Side-chain swaps in a nanobody against a bacterial UPF0033 domain-containing protein

The target is a bacterial UPF0033 domain-containing protein: MASDSEVDVGEMGCGELIITLMRAMKPLKTGQVLKVRALDPGAFADIPAWCKMRGYELLAVPGKGNNDRYYIKKR

The starting nanobody, numbered sequentially along the chain, is: QVQLQESGGGVVGPGGSLRLACAFSGRDSTRYLVAWFRQTPGEERDFVAAILGDGSGTSYGDFVEGRFTITRDNAKNTVNLQMNFLKPEDTADYYCAAIRLRLGGDAPVYWGQGTQVTVSS

Backbone model:
């Protein structure tokens, strides 16, 4: 899946993860996509909840075989 | 279990200032990511600002342009939004929201009832 920006947060979790994603999303324009590599198991709960709160479109999450990628579209 | 109450809204002239507060009841706010949003009739909610419960990080919406500051007040268990240099386009209903981080499974989003900010000439 194509993206306009990319961040690798590694095993970063919880609050640090979410603040890092907020900072990464800030320079993006409406319609642009952030590709996130996130290894912390808590990201699977935290990233969707944050996207729901923030109003971002969560295009993809890990789970279809082999990756640890989230794709988040700025509305 | 968690209840949020906004306060501090009102009417102010262009260039004026207001200070909003989001008060937590029932639980300590330090475990939550807390955010402010705003909404005008017929539009979707806009992100204004967010702060980690421990105060270690903040983020702001693009339209803020350095005019607003989000802070914590641990003694009052509140998250505050200082709004300076207000413009007519800042007129909106302002809501606070919270999510509890590292809660396994499905993390709920808690919302307040809103407080109206009106910037009129």
């Amino acid at each position: 899946m194509a993206s306009d920006s990319e961040v690798d947060v590694g095993e970063m979790g919880c609050g640090e993860l979410i603040i890092t994603l907020m900072r990464a999303m800030k320079p993006l324009k409406t319609g642009q996509v952030l590709k996130v590599r996130a290894l912390d198991p808590g990201a699977f709960a935290d990233i969707p909840a944050w996207c729901k709160m923030r109003g971002y479109e969560l295009l993809a999450v890990p789970g279809k075989g082999n990756n640890d990628r989230y794709y988040i579209k700025k509305r | 279990q968690v209840q949020l109450q906004e306060s501090g809204g009102g009417v102010v002239g262009p260039g004026g200032s207001l200070r909003l507060a989001c008060a937590f009841s029932g639980r300590d706010s330090t475990r939550y990511l807390v955010a402010w949003f705003r909404q005008t009739p017929g539009e979707e909610r806009d992100f204004v600002a967010a702060i980690l419960g421990d105060g270690s990080g903040t983020s702001y919406g693009d339209f803020v342009e350095g005019r607003f500051t989000i802070t914590r007040d641990n003694a009052k268990n509140t998250v505050n939004l200082q709004m300076n240099f207000l413009k007519p386009e800042d007129t909106a209903d302002y809501y606070c929201a919270a999510i509890r981080l590292r809660l396994g499974g499905d993390a709920p989003v808690y919302w307040g009832q809103g407080t109206q900010v009106t910037v009129s000439s």

Every structure and outcome here is a computer prediction, with nothing measured in the lab.

1. Leu52Thr in CDR2 and Gly104Ser in CDR3 together make the nanobody more likely to bind, by the model. Thr52 rests against the target's helical Gly15 and Ile19 as leucine did, while Ser104 grazes target Ala45 and Ala49, where glycine had no lasting contact. Binder Leu33 also gains target Ile18 and Met53, and binder Ala35 reaches that methionine too. The extra nonpolar packing may explain the gain, though neither swap can take the credit alone. This variant becomes the parent.

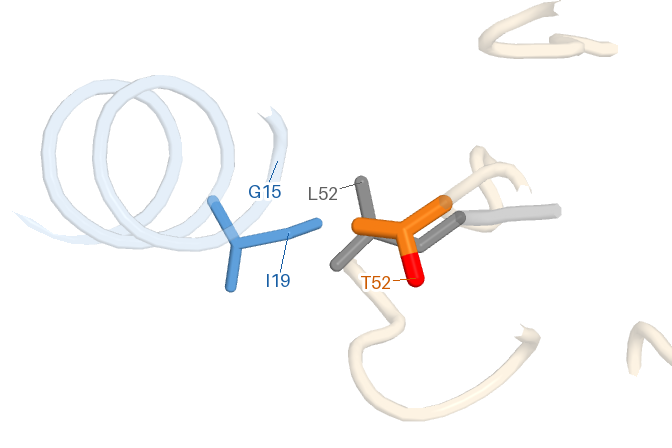
Leu52Thr beside target Gly15 and Ile19, with the old side chain in gray, the new one in orange and target residues in blue. The close-ups each come from a single predicted structure, whose polar contacts are dashed; the text goes by what most predictions agree on, which may be fewer bonds.

2. With Ala98Ile in CDR3, the model finds binding far more likely. Alanine had no steady partner, and isoleucine only brushes target Met53, which binder Leu33 now leaves. More happens in CDR2: Asp54 gains a hydrogen bond to the backbone of target Gly15, and Ser56 packs against target Glu16 and bonds to its backbone. The larger, branched side chain may therefore work indirectly, by settling the nanobody's loops. The swap joins the parent.

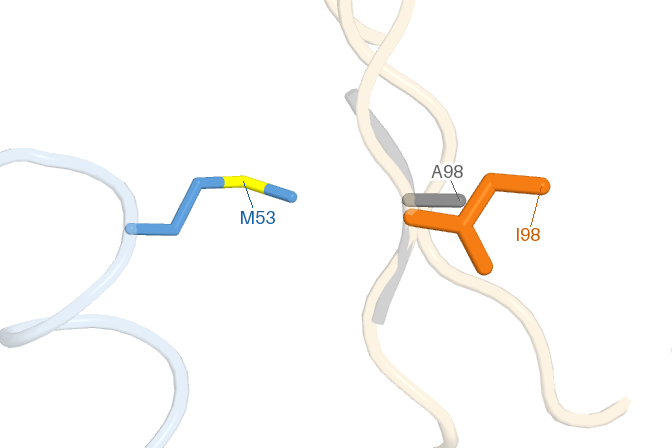
Ala98Ile beside target Met53.

3. Ile99Val in CDR3 leaves the design far less likely to bind, by the model. Isoleucine spans Ala49, Trp50 and Met53 on a target helix, whereas valine, one carbon smaller, reaches only Met53. Binder Leu33 regains that methionine, but this apparently cannot make up for an underfilled hydrophobic patch. The parent keeps Ile99.

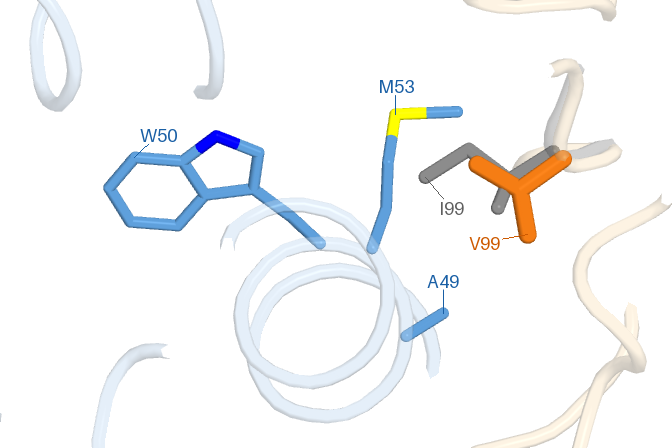
Ile99Val with target Ala49, Trp50 and Met53.

4. Pairing Thr58Ala in CDR2 with Leu103Tyr in CDR3 gives a variant predicted to be more likely to bind. Before and after, position 58 only skims target Ile19 and Arg23, and position 103 only skims target Ala45 and Asp46. Meanwhile, target Met22 loses binder Leu33 and gains the framework's Phe47. These contacts do not clearly explain the improvement or show which swap is responsible. Both are carried into the new parent.

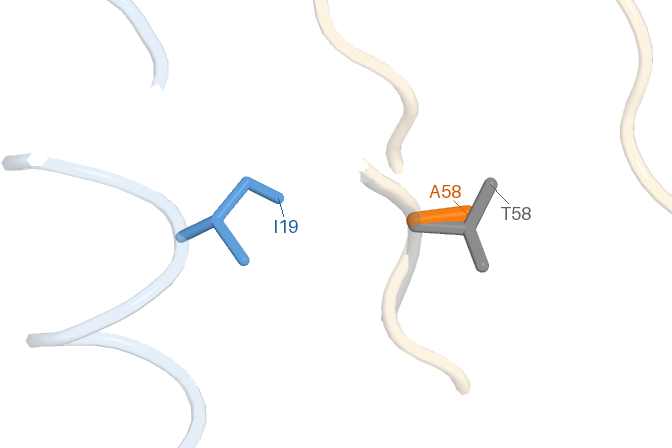
Thr58Ala next to target Ile19.

5. After Val109Met in CDR3, binding is much less likely, according to the model. Methionine lies against target Lys52 and Met53 just as valine does, but elsewhere binder Phe47 loses target Met22, and binder Ser56 loses its packing and hydrogen bond with target Gly15. The longer side chain may shift how the whole nanobody sits. Val109 stays.

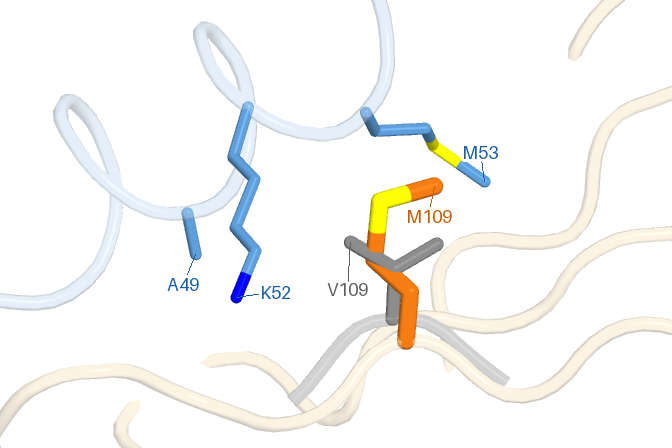
Val109Met with target Ala49, Lys52 and Met53.

6. The model rates Ala58Gly in CDR2 far less likely to bind than the parent. Locally, only a glancing contact with target Arg23 disappears, and the one with Ile19 remains. However, binder Asp54 and Ser56 both lose their hydrogen bonds to target Gly15, and target Met22 trades binder Phe47 for Leu33. Glycine gives a backbone more freedom, which plausibly loosens CDR2. The swap is dropped.

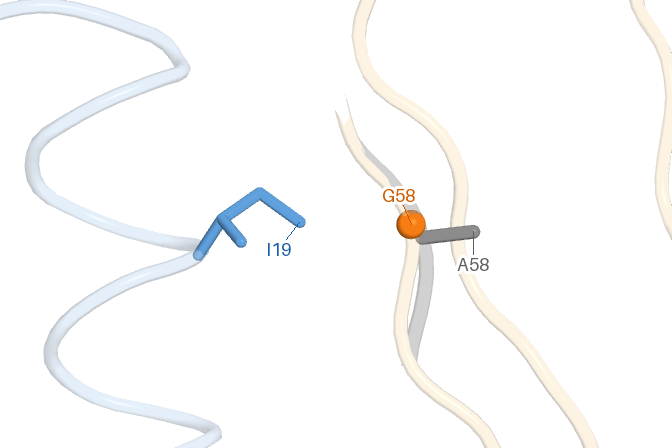
Ala58Gly next to target Ile19.

7. Thr52Trp in CDR2 comes with Ile98Met in CDR3, and the predicted chance of binding falls sharply. Tryptophan keeps target Gly15 but gives up Ile19 for Cys14 in a target loop, while Met98 loses isoleucine's light touch on target Met53. The hydrogen bonds from binder Asp54 and Ser56 to target Gly15 also go. The bulky indole may displace CDR2, although the change at 98 could matter as much. Neither swap is kept.

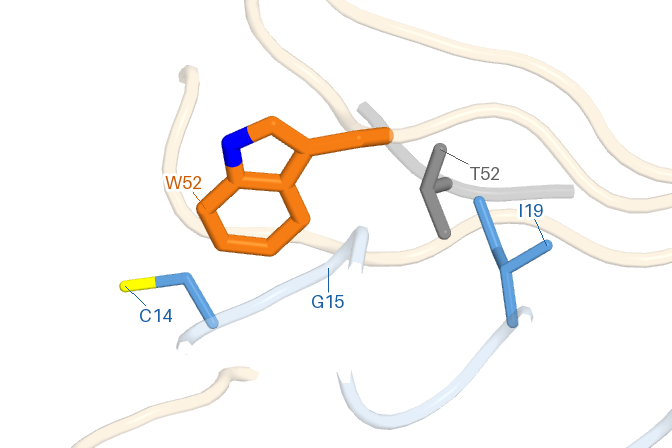
Thr52Trp with target Cys14, Gly15 and Ile19.

8. Two CDR3 swaps, Ile99Leu and Pro108Gly, make binding far less likely in the model. Leucine holds target Ala49 and Trp50 but contacts Ile18 in place of Met53, and Gly108 loses proline's faint contact with target Lys52. Binder Ala35 also leaves target Met53, and CDR2 loses both hydrogen bonds to target Gly15. Altered branching at 99 and a more flexible backbone at 108 are both reasonable suspects. The parent is unchanged.

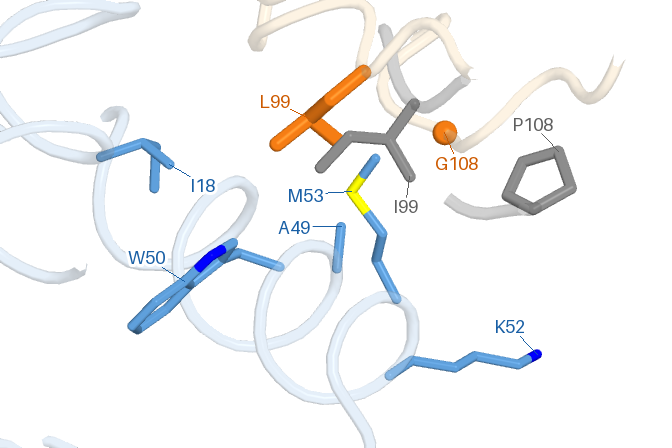
Ile99Leu and Pro108Gly among target Ile18, Ala49, Trp50, Lys52 and Met53.

9. A variant with Ile98Ala and Arg102Lys, both in CDR3, is much less likely to bind, by the model. Lysine preserves arginine's packing on target Cys14 and its backbone hydrogen bond to target Asp46, and adds a salt bridge to target Asp40. Ala98 still grazes target Met53, but binder Phe47 loses target Met22 and binder Ser56 loses its bond to target Gly15. Undoing the swap from variant 2 is a likely cause, though lysine's own effect is unknown. The parent retains Ile98 and Arg102.

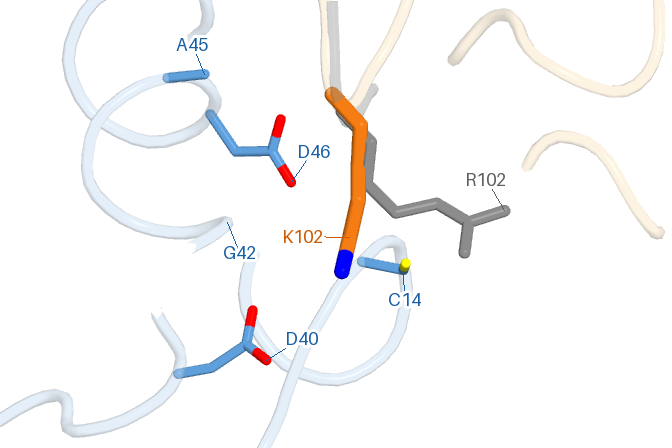
Arg102Lys with target Cys14, Asp40, Gly42, Ala45 and Asp46.

10. Combining Leu33Gln in CDR1 with Gly57Glu in CDR2 makes predicted binding far less likely. In the parent, Leu33 packs against target Ile18 and Gly57 just reaches target Ile19. The model cannot place the variant reliably, so there are no new contacts to compare. Both swaps bring polar groups toward hydrophobic target residues, which may cost them their water without offering a partner. Both are discarded.

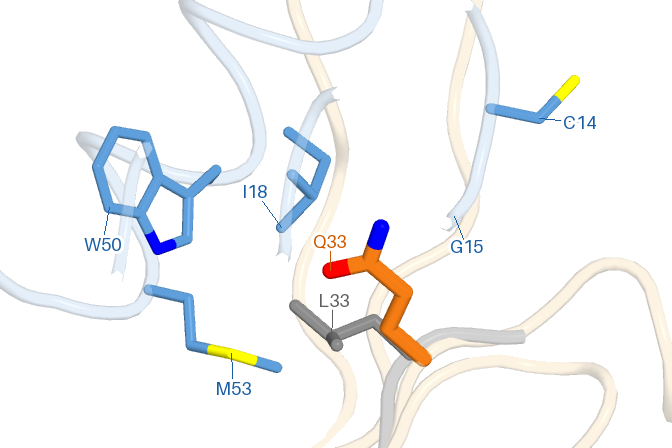
Leu33Gln, with the variant laid onto the parent's pose, near target Cys14, Gly15, Ile18, Trp50 and Met53.

11. Ala50Pro in CDR2 is far less likely to bind, as the model sees it. Proline still meets target Met22, as alanine does, yet binder Ala35 loses target Met53 and binder Ser56 lets go of target Gly15. Proline restricts the backbone and has no amide hydrogen, so it may distort the strand leading into the loop. Ala50 remains in the parent.

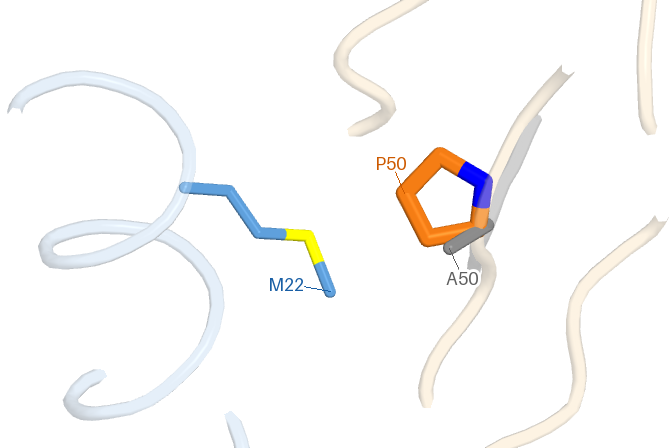
Ala50Pro beside target Met22.

12. With Gly57Val in CDR2 and Ile99Trp in CDR3, the modelled likelihood of binding drops steeply. The parent's Gly57 lies at the edge of target Ile19, and its Ile99 fits against target Ala49, Trp50 and Met53. No trustworthy arrangement emerges for the variant. Tryptophan may be too large for that patch, or valine may strain a turn that suits glycine, and the pair cannot separate these ideas. Neither is carried forward.

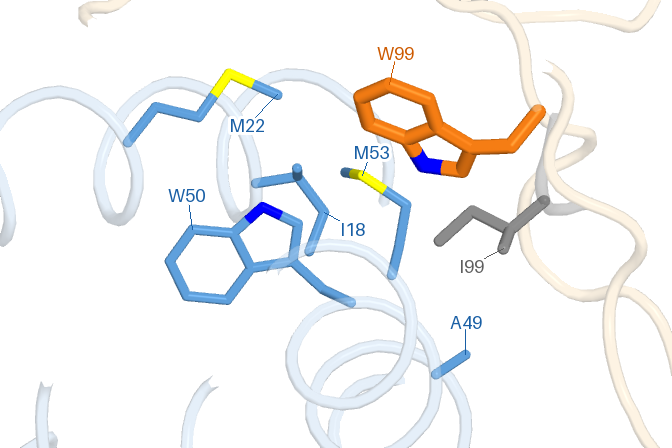
Ile99Trp with target Ile18, Met22, Ala49, Trp50 and Met53.

13. Asp54Tyr and Ser56His, both in CDR2, yield a design the model considers much less likely to bind. In the parent, Asp54 bonds to the backbone of target Gly15, while Ser56 packs against and bonds to both Gly15 and Glu16. Neither replacement keeps any steady contact, and target Met22 again exchanges binder Phe47 for Leu33. Short polar residues can probably approach this backbone in a way that rings cannot. The parent stands.

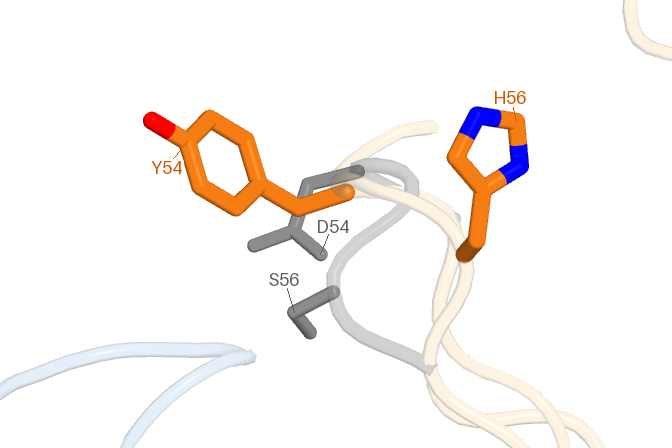
Asp54Tyr and Ser56His, with the parent laid onto the variant's pose and no target residue near enough to draw.

14. Ser56Thr in CDR2 plus Val109Tyr in CDR3 makes binding far less likely, by the model. Threonine retains a hydroxyl but none of serine's contacts with target Gly15 and Glu16. Tyr109 still lies on target Lys52 and Met53, and binder Pro108 picks up target Ala49. However, binder Ala35, Phe47 and Thr52 lose target Met53, Arg54 and Ile19, respectively. The pattern suggests a shifted interface, which added bulk at either site could cause. Both swaps are left out.

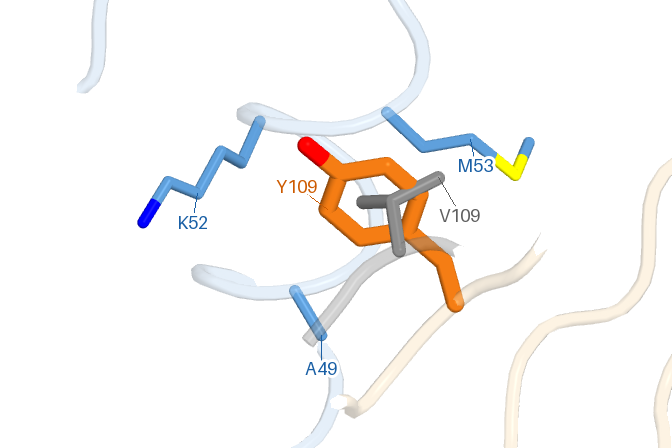
Val109Tyr with target Ala49, Lys52 and Met53.

15. For Leu33Val in CDR1 with Asp106Phe in CDR3, the prediction is that binding becomes far less likely. The parent uses Leu33 to reach target Ile18 and Asp106 to form a salt bridge with target Lys52. The variant's position on the target is too uncertain to read contacts from. Valine may be too short, and phenylalanine cannot form the salt bridge, so either could contribute. The parent keeps Leu33 and Asp106.

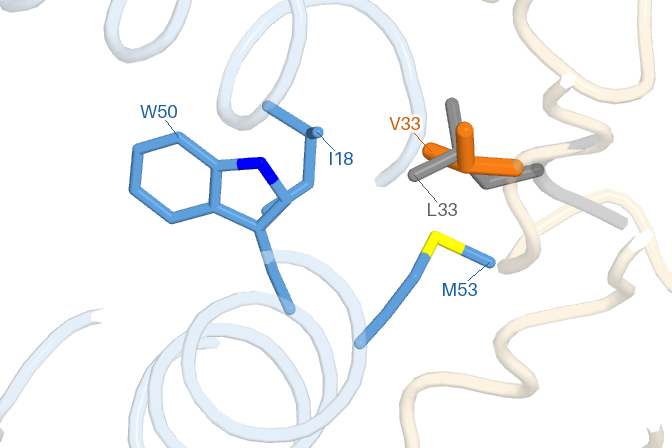
Leu33Val, with the variant laid onto the parent's pose, near target Ile18, Trp50 and Met53.

16. Ala107Trp in CDR3 makes the nanobody much less likely to bind in the prediction. Alanine's backbone hydrogen bond to target Lys52 disappears, and tryptophan finds no stable partner. Binder Leu33, Pro108 and Trp111 gain packing on target Ile19, Ala49 and Met53, respectively, but CDR2 loses its bonds to target Gly15. The large ring seems to force a rearrangement that the new packing does not repay. Ala107 is retained.

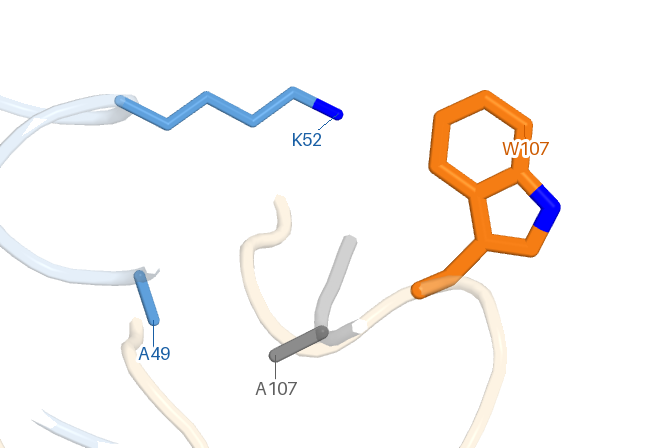
Ala107Trp beside target Ala49 and Lys52.

17. The CDR2 swaps Ser56Lys and Ser59Ala leave the variant far less likely to bind, by the model. Lys56 loses all of serine's contacts with target Gly15 and Glu16, whereas Ala59 keeps target Met22 and adds Ile19. Binder Asp54 loses its bond to target Gly15, and binder Asp106 and Ala107 lose their polar links to target Lys52. The contacts point more toward the long lysine, despite the nearby target glutamate, but the swaps are not tested separately. Neither is adopted.

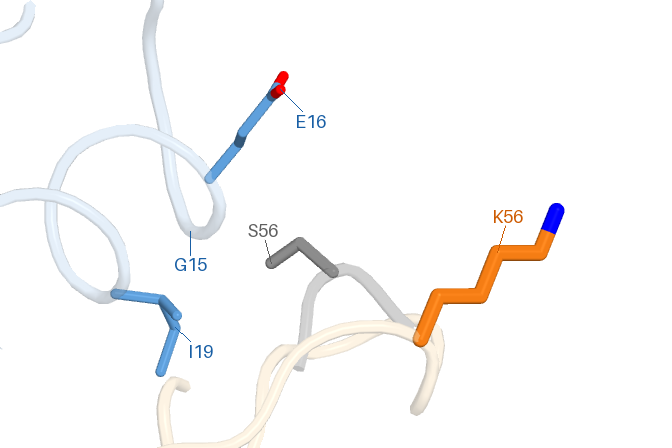
Ser56Lys with target Gly15, Glu16 and Ile19.

The best design overall is variant 4, which carries Leu52Thr, Thr58Ala, Ala98Ile, Leu103Tyr and Gly104Ser. By the model, it is far more likely to bind than the starting nanobody, and its interface is predicted with confidence.

Its sequence is: QVQLQESGGGVVGPGGSLRLACAFSGRDSTRYLVAWFRQTPGEERDFVAAITGDGSGASYGDFVEGRFTITRDNAKNTVNLQMNFLKPEDTADYYCAIIRLRYSGDAPVYWGQGTQVTVSS

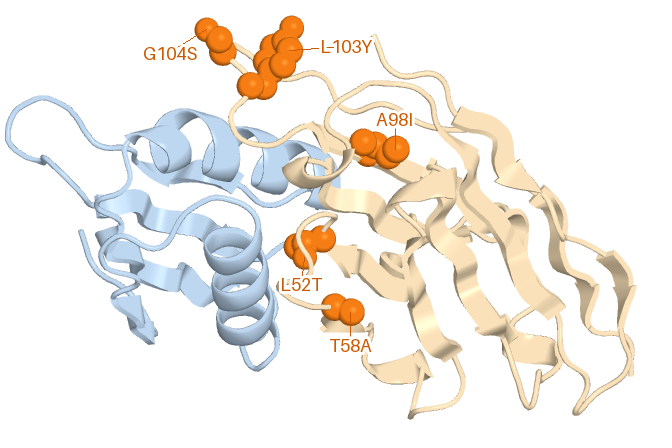
The whole final complex, with the target in pale blue, the nanobody in pale orange and the side chains that differ from the start as orange spheres.

The predictions favor a binder that covers the hydrophobic faces of two helical stretches of the target with closely fitted side chains. On one, binder Ile99 spans target Ala49, Trp50 and Met53, while binder Ala35, Phe37 and Val109 gather around the same methionine. Size appears to matter in both directions, since shortening Ile99 to valine and lengthening Val109 to methionine each cost a great deal. On the other, binder Leu33 meets target Ile18, binder Thr52 meets target Gly15 and Ile19, and binder Phe47, Ala50 and Ser59 surround target Met22.

Around this core, the predictions favor short residues that make polar links. Binder Asp54 and Ser56 bond to the target backbone at Gly15 and Glu16, and many of the poorer variants lose some of these bonds, even when the swap lies in another loop. Binder Asp106 and the backbone of Ala107 hold target Lys52, while framework Asp62 and the backbone of Tyr60 hold target Lys26. Residues with little direct contact count as well: the model strongly prefers isoleucine to alanine at binder position 98, and alanine to glycine at 58, perhaps because they support the loops.

In the nanobody, the clearest things to avoid are valine at 99, methionine at 109, proline at 50, glycine at 58 and tryptophan at 107, each tested alone. Paired swaps give less direct warnings against bulk at 52, 54, 56, 57 and 99, a shorter or polar residue at 33, and removing the charge at 106. What the model favors for this target is a snug hydrophobic center, with compact polar residues holding its edges.